# Mutating a nanobody against a cupredoxin family protein

The target was a cupredoxin family copper-binding protein from Pseudomonadota, possibly a single domain of it: MIPMRFTPLKARLRTASFALIAGLGLALAGQAAGAPGAVQVTIKDFDFQPMAVSVPVGGSVTWKNLDGEPHTVTSTDGSFRSAALDEDDTYTFKFSKPGVYSYICTIHPKMRATITVK

The starting binder was a 125-residue nanobody (VHH): QVQLVESGGGVVQTGDSLMLSCTVSGHISDMHAMGWFRQTPRKQREFVAAIIEDFNIPIYGNSVKGRFTVSRDNAKNMVYLRMNSLKPEDTAVYFCAVEPDNSDYHLSKYYSYYWGQGTQVTVSS

Predicted starting complex, target first:
């Protein structure tokens, strides 16, 4: 977990620019809360986190790799495919069609997850 | 028991092409992926390209996609990297790597790779 327990930052957080996002603040792995229709998935410990997410039609998902090993984001139906993501690389895809999309890391095919678009 | 030996490195000019080869020897029946990483003094080791054995699917890093091509010769146990449109930023030591089947990765959180000794590629501006 993040060392957020100690930035009483008090402070400094008077930078009010992010206050508008607070309404989406679920305190779970899906803390990729932002504008409606945007979701972040973390790639860590050879897993996609969270393994199942939902976005509305027209919504986007952004993957970020936090492992030191390279990973990919590749749909099983061929609708999206990233290049290899090194540590801290990101990949973003916007979903325009409703459905359930399964995807894997093609380097490590036991890494599996889904996106539900509705 | 697995040994990887790279060859084909050298000094070239911006815009040139170069082909690296890697010979893999030893017991290889459990290989999952074969490919290339590169290292510069200023950066952590960077993934370049690999081929996944089950499907012969090439995978590329963002910085080389469209310029580099990875391929393999299963009969000779070789993997190749053709590097086109070389840039000074491609200057690095290039390492051949083999990732074995990691079906037991739950006992270790980290995958093990076999690595070659590296071959220097220098791209002059």
């Amino acid at each position: 977990m993040i060392p957020m327990r100690f930035t009483p930052l008090k402070a400094r957080l008077r930078t009010a620019s992010f206050a508008l996002i607070a309404g989406l603040g679920l305190a779970l792995a899906g803390q990729a809360a932002g504008a409606p229709g945007a979701v972040q998935v973390t790639i860590k410990d050879f897993d996609f986190q969270p393994m199942a997410v939902s976005v509305p039609v027209g919504g986007s998902v952004t993957w970020k790799n936090l492992d030191g090993e390279p990973h990919t984001v590749t749909s099983t139906d061929g609708s999206f495919r990233s290049a290899a993501l090194d540590e801290d690389d990101t990949y973003t895809f916007k979903f325009s069609k409703p459905g359930v999309y399964s995807y894997i890391c093609t380097i490590h095919p036991k890494m599996r997850a889904t996106i539900t678009v509705k | 028991q697995v040994q990887l030996v790279e060859s084909g490195g050298g000094v070239v000019q911006t815009g040139d092409s170069l082909m690296l080869s890697c010979t893999v020897s030893g017991h290889i029946s459990d290989m999952h992926a074969m490919g290339w990483f590169r290292q510069t003094p200023r950066k952590q080791r960077e993934f370049v390209a690999a081929i996944i054995e089950d499907f012969n699917i090439p995978i590329y890093g963002n910085s080389v996609k469209g310029r580099f091509t990875v391929s393999r010769d299963n009969a000779k146990n070789m993997v190749y990297l053709r590097m086109n449109s070389l840039k000074p930023e491609d200057t690095a030591v290039y390492f051949c790597a083999v990732e074995p089947d990691n079906s037991d990765y739950h006992l270790s959180k980290y995958y093990s790779y076999y690595w070659g000794q590296g071959t220097q590629v220098t791209v002059s501006s």

Every structure and binding outcome here was computed rather than measured. Numbering is sequential along each chain, not by an antibody scheme, and residues belong to the binder unless marked as the target's.

The site consisted mostly of loops. Framework residues F37 and F47 rested against target P70, while the backbones of F47 and Y60 hydrogen-bonded to target D86 and A84, respectively. H32 in CDR1 joined I52 and I59 in CDR2 around target I107. In CDR3, E99 hydrogen-bonded to target H108, and Y105 lay against target F46 and K110.

## Variant 1

Bearing Y to L at position 111, the binder was predicted to bind with about unchanged strength. The CDR3 tyrosine had only grazed target E69. Leucine settled against target F46 and E69, and H106 also reached target F46, but the added contact brought no clear benefit. The starting design remained the incumbent.

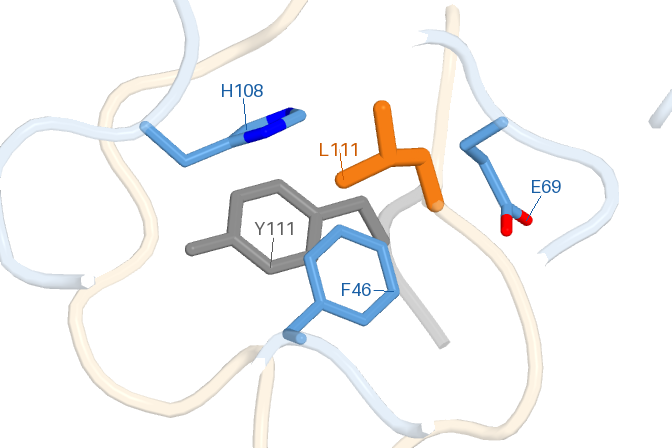
Y to L at position 111 beside target F46, E69 and H108, with the old side chain gray, the new one orange and target residues blue. Only one of the repeated predictions is pictured each time, with dashes for its possible hydrogen bonds; only those that persist from model to model count as bonds in the text.

## Variant 2

I to S at position 52, with K to L at position 109, was expected to leave binding about as it was. Serine gave up the isoleucine's packing against target T106 and I107, and leucine lost the lysine's faint contact with target F46. The pose shifted, bringing F55 against target I104, T106 and P109, which may have compensated. Neither mutation was kept.

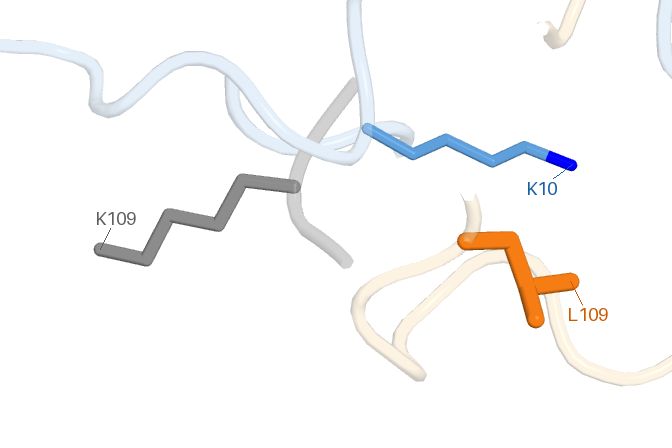
K to L at position 109, shown with target K10.

## Variant 3

Relative to the incumbent, I to L at position 52 and I to W at position 59 made the predicted interaction weaker. Both CDR2 isoleucines had contacted target I107, with I59 also covering target T72 and A84. The variant could not be placed reliably, so crowding by the bulky tryptophan was only a possible explanation. The incumbent stood.

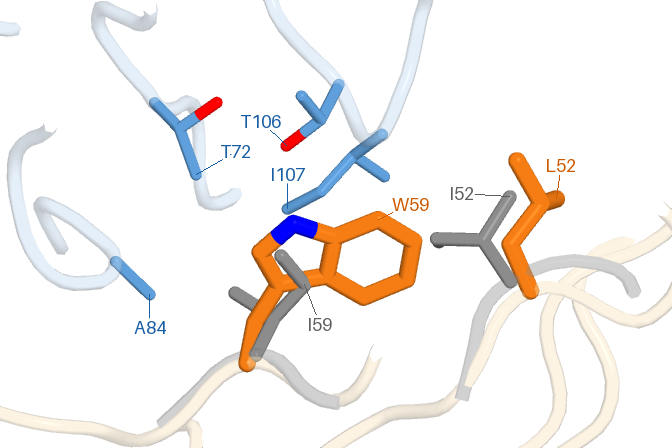
I to W at position 59 and I to L at position 52, laid onto the earlier pose beside target T72, A84, T106 and I107.

## Variant 4

Bearing S to K at position 108, Y to T at position 110 and S to F at position 112, the binder was predicted to bind far more strongly. None of these CDR3 positions had held a steady contact. In a shifted pose, K108 formed a salt bridge with target D47 and lay against target F46. The T110 backbone hydrogen-bonded to target H108, and F112 brushed target F6, E69 and P70.

K109 and Y111 also gained packing against target F46 and E69, respectively. Charge pairing and a more closely seated loop plausibly outweighed the approach of E99 to the like-charged target E69 and the departure of H32 from target P109. No mutation could be credited alone, and all three entered the new incumbent.

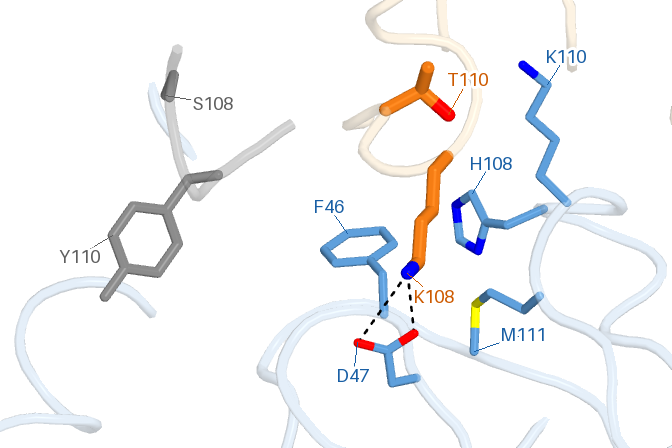
S to K at position 108 and Y to T at position 110, with target F46, D47, H108, K110 and M111.

## Variant 5

H to D at position 106 was expected to leave binding essentially as it was. Neither residue at this CDR3 position made a lasting target contact, which probably explained the tolerance for a new charge. E99 moved away from target E69 without evident benefit, and the mutation was dropped.

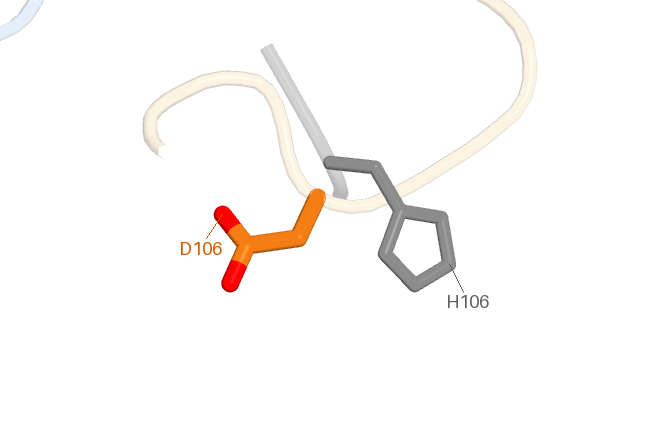
H to D at position 106, with no target residue close enough to draw.

## Variant 6

Relative to the incumbent, L to S at position 107 made the modelled interaction stronger. The CDR3 leucine had skimmed target K110, whereas serine made no steady contact. As the pose shifted, I59 left target T72 and A84, and W115 left target F6. These contacts did not explain the gain, though a small polar residue may have suited the loop better. S107 was carried forward.

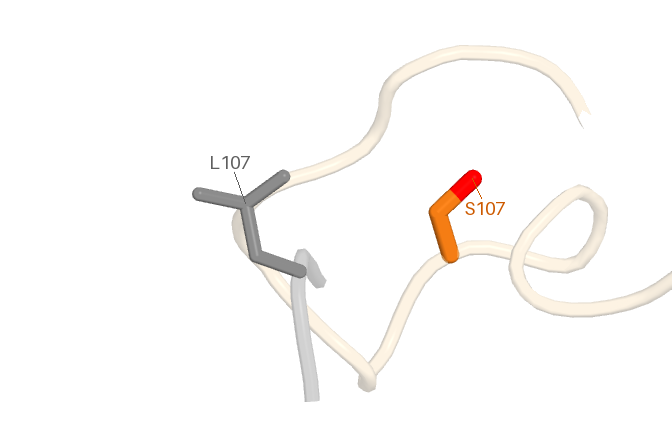
L to S at position 107, with no target residue in drawing range.

## Variant 7

With P to A at position 100, the binder was predicted to bind about as strongly as before. Neither residue engaged the target. Removing proline can loosen a backbone, and here the pose shifted and K109 gained a salt bridge with target D45, but to no net advantage. The incumbent kept its CDR3 proline.

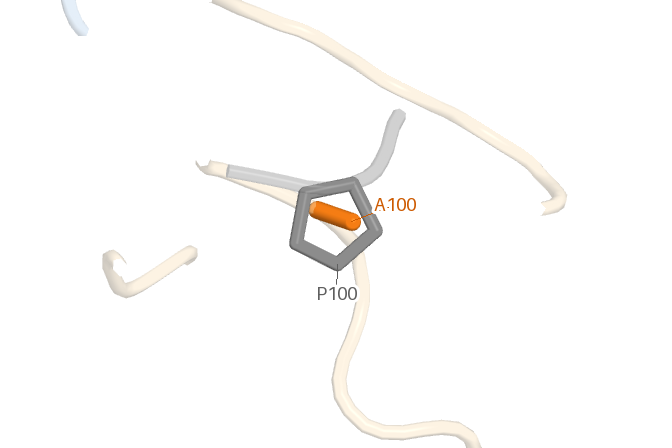
P to A at position 100, with no target residue near enough to show.

## Variant 8

S to K at position 103, with F to T at position 112, was expected to weaken binding greatly. In the incumbent, F112 lay against target P70 and its backbone hydrogen-bonded to target E69, and threonine did neither. Position 103 went from a light touch on target K110 to a backbone hydrogen bond, and H106 bonded to the backbone of target F46. Aromatic rings pack well against proline, so losing F112 seemed the likelier cause, although this pair did not isolate it. Both mutations were discarded.

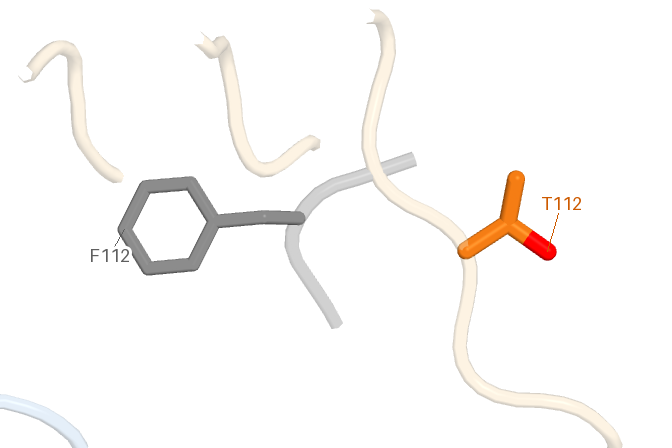
F to T at position 112, with no target residue close enough to draw.

## Variant 9

Relative to the incumbent, I to D at position 59, Y to P at position 105 and Y to T at position 111 made the predicted interaction far weaker. Position 59 traded nonpolar contact with target I107 for hydrogen bonds to target T74 and T106 and a salt bridge with target R81. P105 lost the tyrosine's contact with target H108 and K110, while position 111 moved from target F46 and E69 to target H108.

The shifted pose also broke the hydrogen bonds from H32 to target I107 and from F47 to target D86. The new polar contacts apparently could not replace the original arrangement, and the incumbent stood.

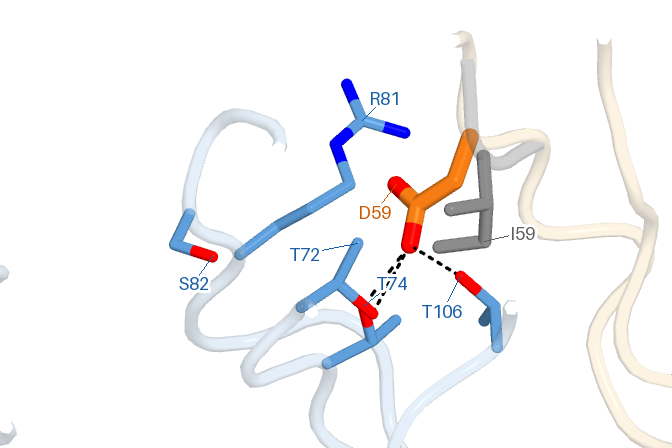
I to D at position 59, with target T72, T74, R81, S82 and T106.

## Variant 10

Bearing I to V at position 52, the binder had about the same predicted affinity. Isoleucine had sat against target I107, while valine, one carbon smaller, only grazed target T106 and I107. In the adjusted pose, I59 reached target T106, and R45 and W115 met target F6 and P3, perhaps offsetting the loss. I52 was retained.

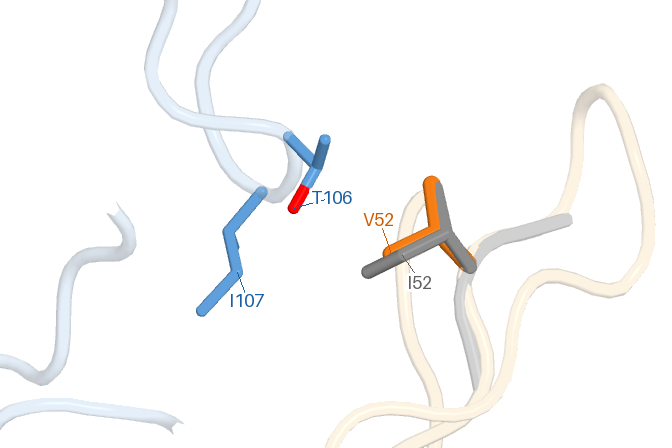
I to V at position 52, beside target T106 and I107.

## Variant 11

Y to F at position 105 was expected to leave binding about unchanged. Without the hydroxyl, the ring no longer lay against target H108 and K110, while the shifted pose brought I59 onto target A84 and T106. The tyrosine's contacts therefore seemed replaceable, but the incumbent stayed.

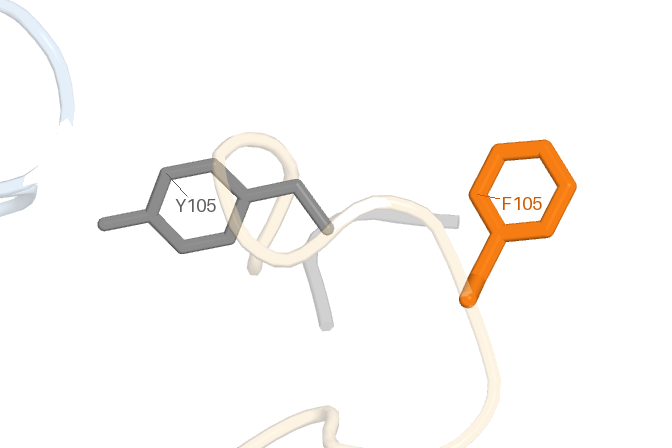
Y to F at position 105, with no target residue in drawing range.

## Variant 12

Relative to the incumbent, I to W at position 59 and Y to F at position 105 made the computed interaction far weaker. I59 had contacted target I107, and Y105 had contacted target H108 and K110, but no trustworthy pose emerged for their replacements. Because the phenylalanine alone had been neutral, the result pointed to tryptophan, possibly too large for this part of the interface. Neither mutation was kept.

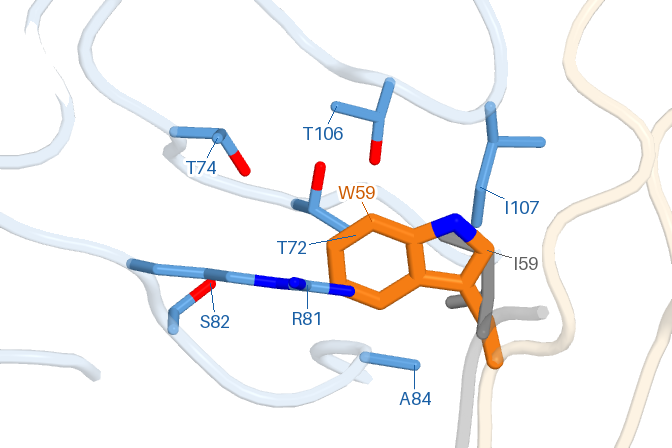
I to W at position 59, with target T72, T74, R81, S82, A84, T106 and I107.

## Variant 13

Bearing I to M at position 59 and Y to S at position 111, the binder was predicted to bind less strongly. Methionine kept contact with target I107 and added target T72 and T106. Serine replaced the ring's packing against target F46 and E69 with hydrogen bonds to target E69 and H108, and E99 lost its bond to target H108 as the pose moved. Uncovering target F46 may have cost more than the new bonds returned, though the mutations were not separated. The incumbent remained.

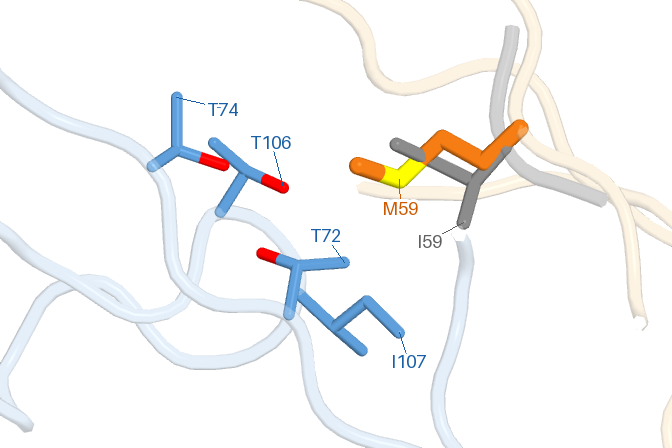
I to M at position 59, with target T72, T74, T106 and I107.

## Variant 14

Together, H to Y at position 32, S to T at position 103 and Y to W at position 111 were expected to weaken binding. Y32 lost the histidine's hydrogen bond to the backbone of target I107, and T103, like serine, only brushed target K110. W111 kept target F46 but exchanged target E69 for target I107 and H108. F55 gained packing in the shifted pose, while E99 again lost its bond to target H108. The larger rings may have displaced useful hydrogen bonds, and the variant was set aside.

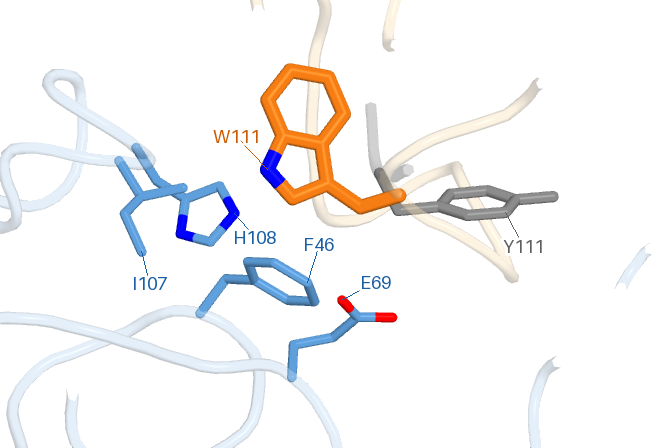
Y to W at position 111, with target F46, E69, I107 and H108.

## Variant 15

Relative to the incumbent, H to N at position 32 and Y to S at position 105 made the predicted interaction stronger. Asparagine, a compact hydrogen-bonding residue, preserved the link to the backbone of target I107. S105 exchanged ring packing against target H108 and K110 for a backbone hydrogen bond to target K110. The pose shifted, I59 regained target T72 and A84, and K109 met target D45. Smaller side chains may have allowed closer seating, though their separate contributions were unknown. Both entered the incumbent.

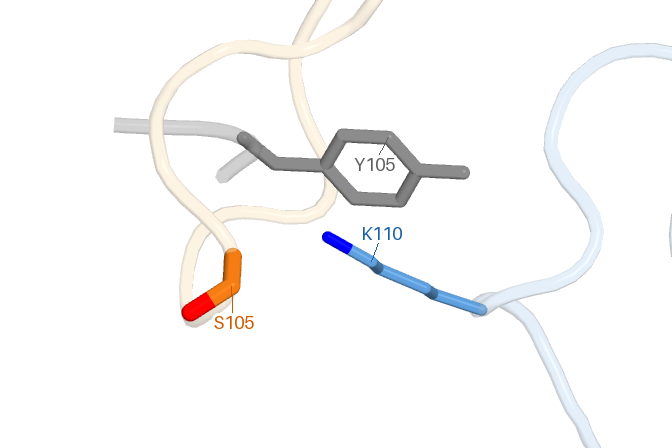
Y to S at position 105, beside target K110.

## Variant 16

Bearing F to S at position 112, the binder was predicted to bind far less strongly. The ring had rested against target P70, and serine found no stable contact. In the shifted pose, N32 lost its hydrogen bond to target I107, and the S105 and S107 backbones lost theirs to target K110. This single mutation suggested that F112 steadied the wider interface, consistent with variant 8. The phenylalanine stayed.

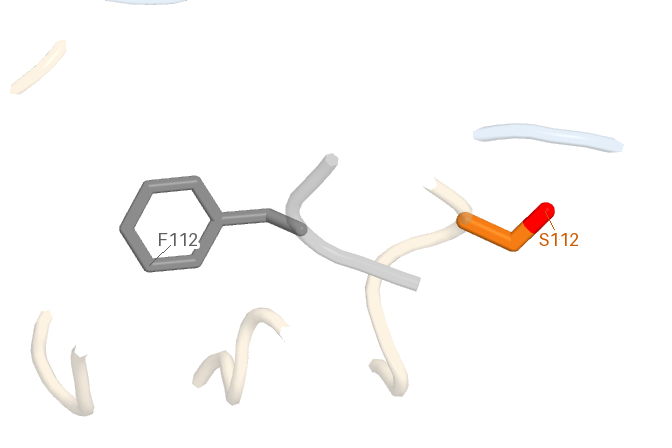
F to S at position 112, with no target residue near enough to show.

## The final design

Variant 15 was the best overall, with a confidently modelled interface and far stronger predicted binding than the start. It carried the new residues N32, S105, S107, K108, T110 and F112.

Final sequence: QVQLVESGGGVVQTGDSLMLSCTVSGHISDMNAMGWFRQTPRKQREFVAAIIEDFNIPIYGNSVKGRFTVSRDNAKNMVYLRMNSLKPEDTAVYFCAVEPDNSDSHSKKTYFYYWGQGTQVTVSS

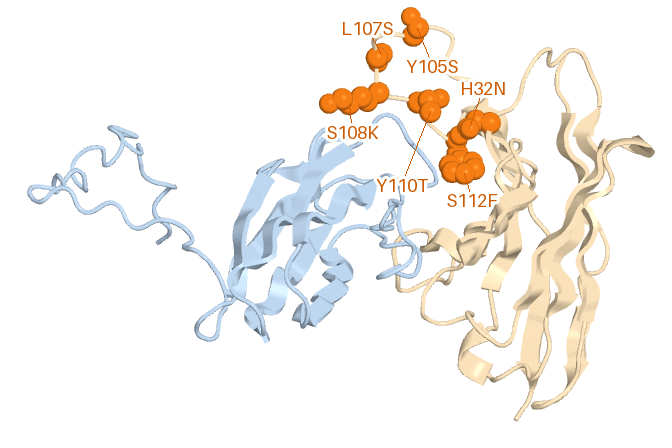
The whole final complex, with the target pale blue, the binder pale orange and side chains that differ from the start as orange spheres.

## What this target wants from a binder

The predictions favored nonpolar cover for target P70, I107 and F46. The clearest preference was for phenylalanine at position 112, which joined the unvaried F37 and F47 on target P70. Isoleucine at position 59 suited the surface around target I107, while position 52 tolerated smaller residues. At position 111, tyrosine covered target F46 and E69, and leucine had done comparably in the starting design.

Around this core, the favored design placed a compact hydrogen-bonding side chain at position 32 and a lysine at position 108 opposite target D47, although each arrived with other mutations. It used serines at positions 105 and 107, whose backbones bonded to target K110, and kept the bond from E99 to target H108.

The predictions disfavored small polar residues at position 112 and tryptophan at position 59. Combinations containing aspartate at position 59, or serine, threonine or tryptophan at position 111, also fared poorly. Added hydrogen bonds or salt bridges did not by themselves improve predicted binding, especially when they came at the expense of the nonpolar core.